Student: The target is a Brassica protein with a ubiquitin-like protease family domain: MKEVQKVYTPMIWADRHWVGLAIDFRAGHVDILDLLPSLYDEEDVQRFLRPILQMLPYLIRYLVKNNSRDLSPFTCQRRTGTYENTRSGDCGPVCAKFMELHLFGDPYPHMSGLTDGMVDKFRQQYAMEAYKTIVLPSYY

The starting binder is a nanobody: QVQLQESGGGLVQAGGSLRLSCAASGNIAGLPLMGWYRQAPGKEREFVAAITLSGNTVYADSVKGRFTISRDNAKNTVYLQMNSLKPEDTAVYYCASILSGYWGQGTQVTVSS

The predicted pose of the binder on its target:
Amino acid sequence: MKEVQKVYTPMIWADRHWVGLAIDFRAGHVDILDLLPSLYDEEDVQRFLRPILQMLPYLIRYLVKNNSRDLSPFTCQRRTGTYENTRSGDCGPVCAKFMELHLFGDPYPHMSGLTDGMVDKFRQQYAMEAYKTIVLPSYY
Amino acid sequence: QVQLQESGGGLVQAGGSLRLSCAASGNIAGLPLMGWYRQAPGKEREFVAAITLSGNTVYADSVKGRFTISRDNAKNTVYLQMNSLKPEDTAVYYCASILSGYWGQGTQVTVSS
Repeated sequence: MKEVQKVYTPMIWADRHWVGLAIDFRAGHVDILDLLPSLYDEEDVQRFLRPILQMLPYLIRYLVKNNSRDLSPFTCQRRTGTYENTRSGDCGPVCAKFMELHLFGDPYPHMSGLTDGMVDKFRQQYAMEAYKTIVLPSYY
Repeated sequence: QVQLQESGGGLVQAGGSLRLSCAASGNIAGLPLMGWYRQAPGKEREFVAAITLSGNTVYADSVKGRFTISRDNAKNTVYLQMNSLKPEDTAVYYCASILSGYWGQGTQVTVSS
């Protein structure tokens, strides 16, 4: 299956800060959907991400036979211009909504246009799920 | 807070075997993606193997066929069985919780010729 291009998974940093990862297998890149980017600097982000960025090239080779992609680590970057949220207890729901919006091409209200009131409405719908494995186990 | 503790490292002759263990403790609720990484002197830390909660595995080319990653979910422990060891396998081996960014302290593996 050559059209599977993206996988979304939550990731928790330091047991307390949820971010969304949008993993683009075609580009070899991970967008980081961070609802509070001031909490950790870029060195911290790279340290958190390094294990998955290094593993992903090998994972793709298992999925796509005859893949000529090199084994260099994936790149990553935090998405900018998103709604920022500081209320305790909201990071899970906001993280889930960010991944949903990103998946569909950032439609209204956009990741930039969320409000605390909107979060109050959808919080129950996005109760935290168990960590999703990298897409491959569920591929088959 | 998750804590990862490696054990099982040591000195071994080329062609020999070692089994590394990584015990996870603390606030864990099933470790969805665990891995082993290694760092040789003067080199960057590199990926060795990973295993999902359901048991699917991925290996670096340099260890495929010689190393086996496994897990015992009841014990929250991940293993790395290393067979047919070579001097180039000499490194500090680190356990990682890949989706939470936690690392163990490392255990030294030295393969003598």

How does it sit on the target?

Tutor: All the structures and outcomes here are inferred by computation, not measured. Numbering runs sequentially along each chain, with no antibody scheme.

The binder lies mainly against a helical stretch of the target. Its framework residues Tyr37 and Trp103 and CDR3 residue Ile98 gather around target Pro51. Binder Leu33, Phe47 and Ala50 meet target Met55, while binder Val58, in CDR2, rests against target Tyr58, Leu59 and Tyr62. Binder Glu44 and Asp61 form salt bridges with target Arg50 and Arg61, respectively.

Student: Could you tell me whether S54G/S100L improves the predicted affinity?

Tutor: No, predicted affinity is steady. Binder position 54 has no lasting target contact either way. In CDR3, Ser100 grazes target Met11, Ile12 and Phe48, and leucine only brushes Ile12. Some packing on target Met55 and Tyr58 disappears at no evident cost. The starting design remains the current lead.

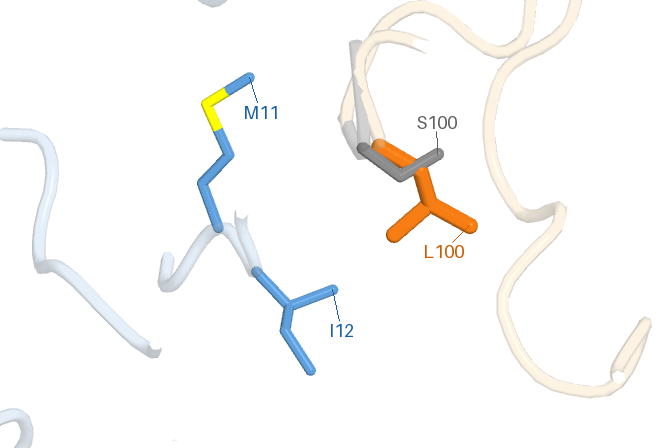
S100L is shown by target Met11 and Ile12, with the old side chain gray, the new one orange and target residues blue. In every panel, a dashed line is a polar contact in that particular model; the text follows the consensus of the predictions, so the two can differ.

Student: Is modelled binding worse or better with S100T?

Tutor: Neither; it is about unchanged. Threonine, with its extra methyl group, settles against target Ile12, but that contact brings no clear benefit.

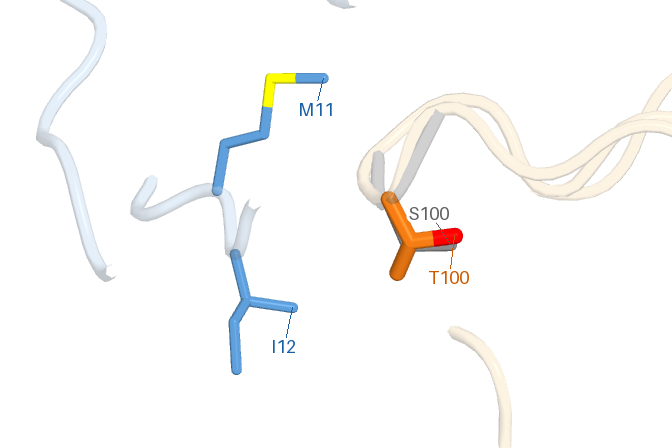
S100T is shown with target Met11 and Ile12.

Student: True or false: relative to the current lead, V58I/I98V is expected to favor binding.

Tutor: False; predicted binding is essentially unaffected. Binder Ile58 keeps valine's partners, target Tyr58, Leu59 and Tyr62, and binder Val98 still meets target Pro51 and Ile52. Both sites seem to tolerate these small hydrophobic exchanges.

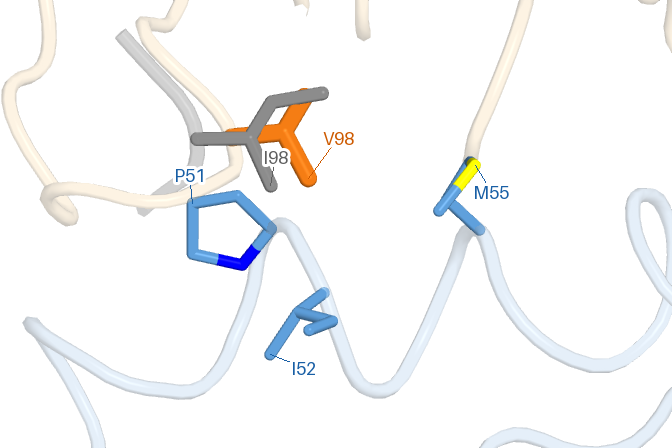
I98V is shown with target Pro51, Ile52 and Met55.

Student: Does the L33M/V58R design gain or lose predicted affinity?

Tutor: It loses a great deal, and the prediction cannot place the binder reliably. Binder Leu33 had touched target Met55, and Val58 had rested on aromatic and aliphatic side chains. A charged arginine on that patch is a plausible cause, though the substitutions aren't separated.

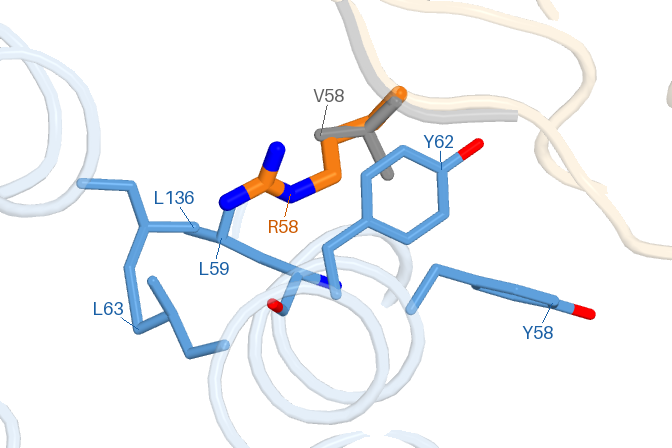
V58R, laid onto the earlier design's pose, is shown with target Tyr58, Leu59 and Tyr62.

Student: Does L33S/Y59N improve the computed affinity?

Tutor: No, it holds steady. Binder Ser33 gives up the contact with target Met55. Binder Asn59 lacks the backbone hydrogen bond that Tyr59 made to target Tyr62, and only skims target Tyr58 and Arg61. Other contacts appear, including binder Ile98 against target Met55, so the losses may be offset or simply unimportant.

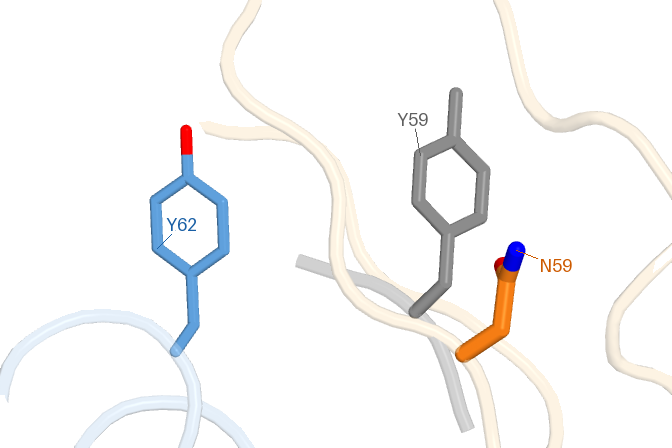
Y59N is shown with target Tyr62.

Student: Is binding predicted to be worse or better with N56G/V58L?

Tutor: Better, and this design becomes the current lead. Binder Leu58 keeps target Tyr58, Leu59 and Tyr62 and also reaches Met55, while position 56 has no stable contact before or after. Binder Ala96 and Trp103 add packing on target Pro51 and Arg50, respectively. Leucine's longer reach may explain the gain, but glycine could contribute through the shape of CDR2.

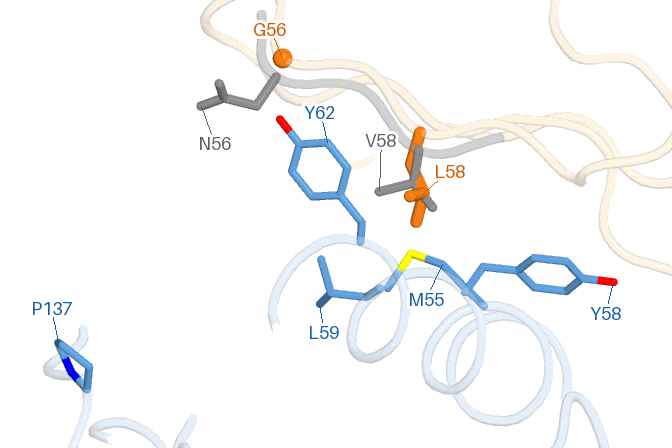
V58L and N56G are shown with target Met55, Tyr58, Leu59 and Tyr62.

Student: True or false: I98R/S100N would favor modelled binding over the current lead.

Tutor: False; it is predicted to disfavor binding heavily, and no dependable pose emerges. Binder Ile98 had nestled against target Pro51, Ile52 and Met55, whereas Ser100 made only glancing contact. Putting a charge on that nonpolar surface seems the likelier problem.

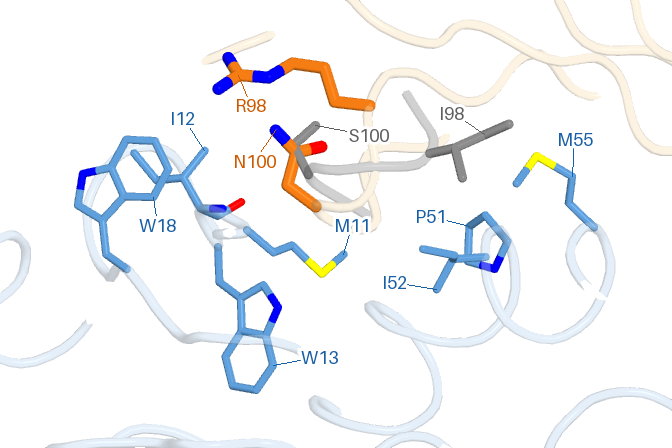
I98R and S100N, laid onto the earlier design's pose, are shown with target Met11, Ile12, Pro51, Ile52 and Met55.

Student: Explain whether L33R/L58E gains or loses predicted affinity.

Tutor: It loses by a wide margin, and the binder's placement becomes uncertain. Both leucines had touched target Met55, with Leu58 also covering target Tyr58, Leu59 and Tyr62. Charged groups are costly to strip of water, which probably makes them poor partners here, though neither substitution can be blamed alone.

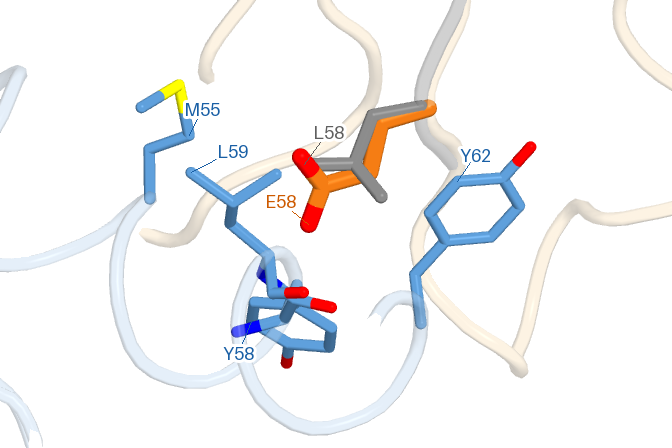
L58E, laid onto the earlier design's pose, is shown with target Met55, Tyr58, Leu59 and Tyr62.

Student: Can you tell me whether A50I improves the expected affinity?

Tutor: No, expected affinity drops. Binder Ala50 fits against target Met55, but isoleucine hardly reaches it, and binder Leu33 and Leu58 lose their contacts with it too. The branched side chain may crowd its neighbors, so more hydrophobic bulk need not mean better packing.

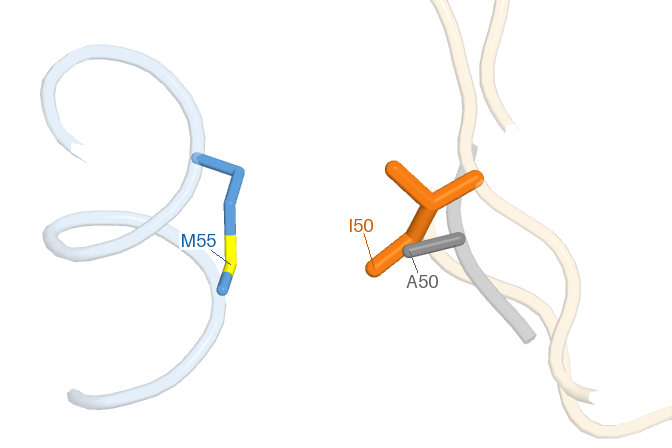
A50I is shown with target Met55.

Student: Is computed binding worse or better with Y102P?

Tutor: Neither; it stays about level. Binder Tyr102 had lain against target Ala14 and Asp15 and hydrogen-bonded to the latter. Proline keeps none of this, the pose moves, and the binder's N-terminus also lets go of Asp15. The contacts don't explain why this costs so little, though that edge may be dispensable.

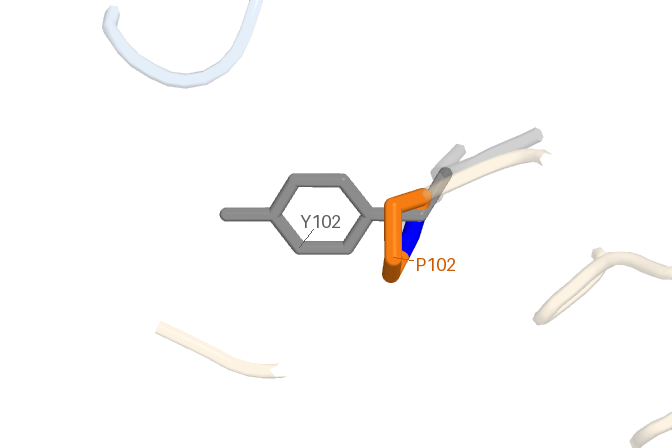
Y102P is shown with the old binder laid onto the new pose and no target residue near enough to draw.

Student: True or false: N27H/L99Y is predicted to favor binding.

Tutor: False; predicted binding is much the same. Binder position 27 only grazes target Asp15 with either residue. Tyr99 replaces leucine's faint contacts with packing on target Thr9 and hydrogen bonds to Thr9 and the backbone of target Pro10. Those bonds may merely repay the ones lost to water.

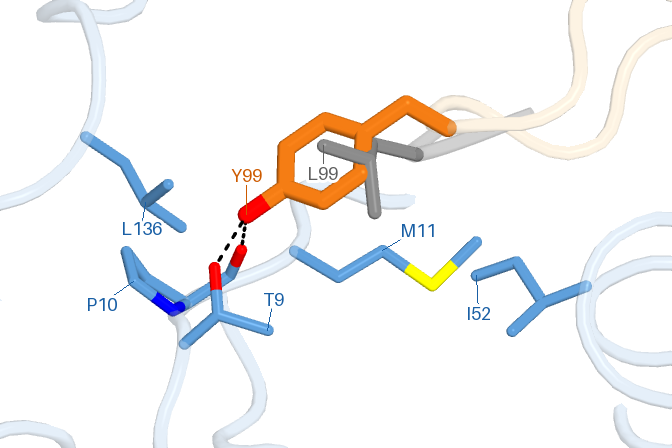
L99Y is shown with target Thr9, Pro10, Met11 and Ile52.

Student: Does Y59L/S100N gain or lose modelled affinity?

Tutor: Neither; modelled affinity is conserved. Both binder positions touch the target only lightly, before and after. Since Asn100 is tolerated here, Arg98 looks more responsible for the loss with I98R/S100N.

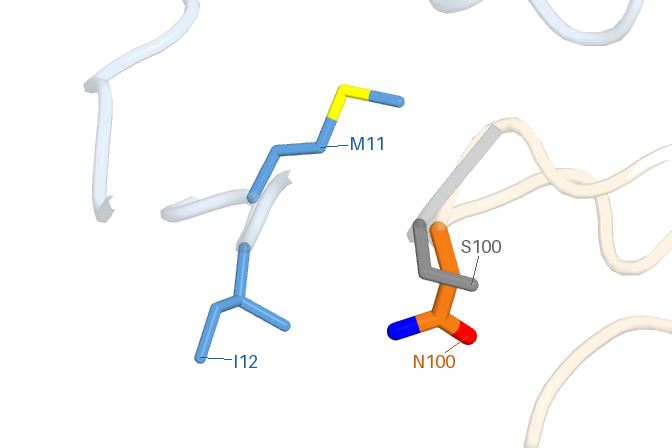
S100N is shown with target Met11 and Ile12.

Student: Would T52L improve the predicted affinity?

Tutor: Yes, predicted affinity improves, and T52L joins N56G/V58L in the current lead. Binder Thr52 had no persistent target contact, whereas leucine reaches target Leu59 and Tyr62. It apparently extends the hydrophobic cover that binder Leu58 gives this helix.

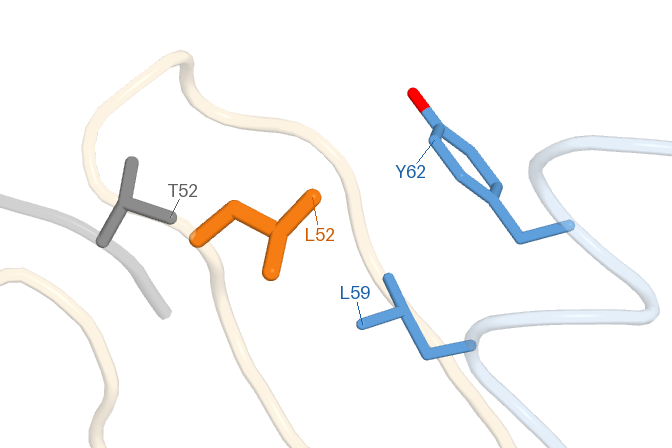
T52L is shown with target Leu59 and Tyr62.

Student: On this new lead, is expected binding worse or better with S100T?

Tutor: Neither, so the binder keeps Ser100. Serine brushes target Ile12, and threonine adds only marginal contact with target Met11 and Phe48, apparently too little to matter.

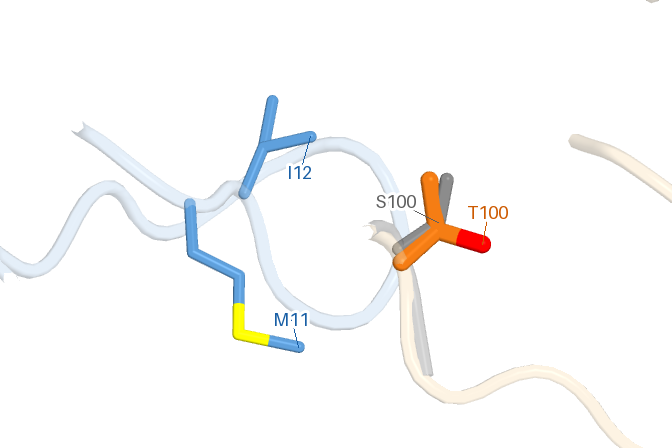
S100T is shown with target Met11 and Ile12.

Student: True or false: relative to the current lead, L33P/G101P would favor computed binding.

Tutor: True, and both substitutions are kept. Binder Gly101 scarcely met target Met11, while Pro101 sits against both Met11 and Phe48. Binder Pro33 loses leucine's contact with target Met55. Elsewhere, binder Trp103 gains packing on target Arg47 and Arg50, and binder Glu44 loses its salt bridge. Pro101 may help by adding nonpolar surface and stiffening CDR3, but neither proline is tested alone.

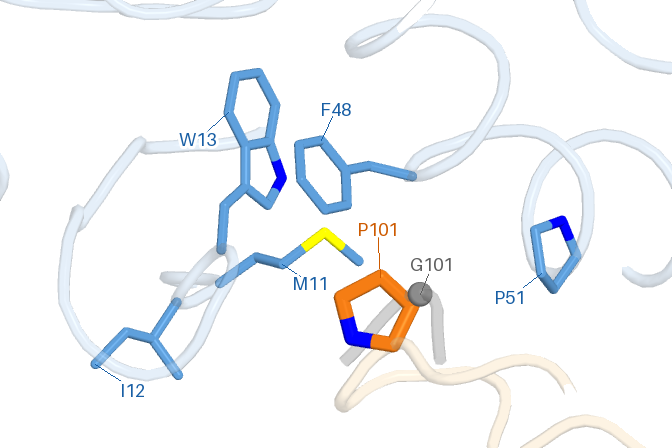
G101P is shown with target Met11, Ile12, Trp13, Phe48 and Pro51.

Student: Which design comes out best overall?

Tutor: The one carrying L33P/T52L/N56G/V58L/G101P: QVQLQESGGGLVQAGGSLRLSCAASGNIAGLPPMGWYRQAPGKEREFVAAILLSGGTLYADSVKGRFTISRDNAKNTVYLQMNSLKPEDTAVYYCASILSPYWGQGTQVTVSS

It is predicted to bind far better than the starting design, with moderate confidence in the modelled interface.

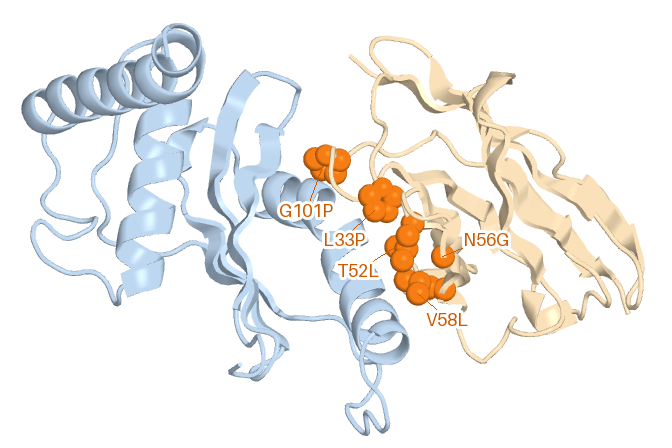
The final complex is shown with the target pale blue, the binder pale orange and side chains that differ from the start as orange spheres.

Student: What does this target want from a binder?

Tutor: The predictions favor well-fitted nonpolar cover along target Pro51, Ile52, Met55, Tyr58, Leu59 and Tyr62. On the binder, that means leucines at 52 and 58, a small alanine at 50, and an aliphatic residue such as isoleucine or valine at 98. The framework aromatics Tyr37, Phe47 and Trp103 complete this surface, though none is varied. Binder Pro101 extends it to target Met11 and Phe48. Leu58 is favored together with Gly56, and Pro101 together with Pro33, so their separate contributions are unknown.

The predictions argue against extra bulk at binder position 50 and, judging from paired substitutions, against charge at 58 or 98. Position 33 need not touch the target, although methionine and arginine there appear only in much poorer designs. The substitutions tried at 27, 54, 59, 99, 100 and 102 offer no clear gain, even when they add hydrogen bonds.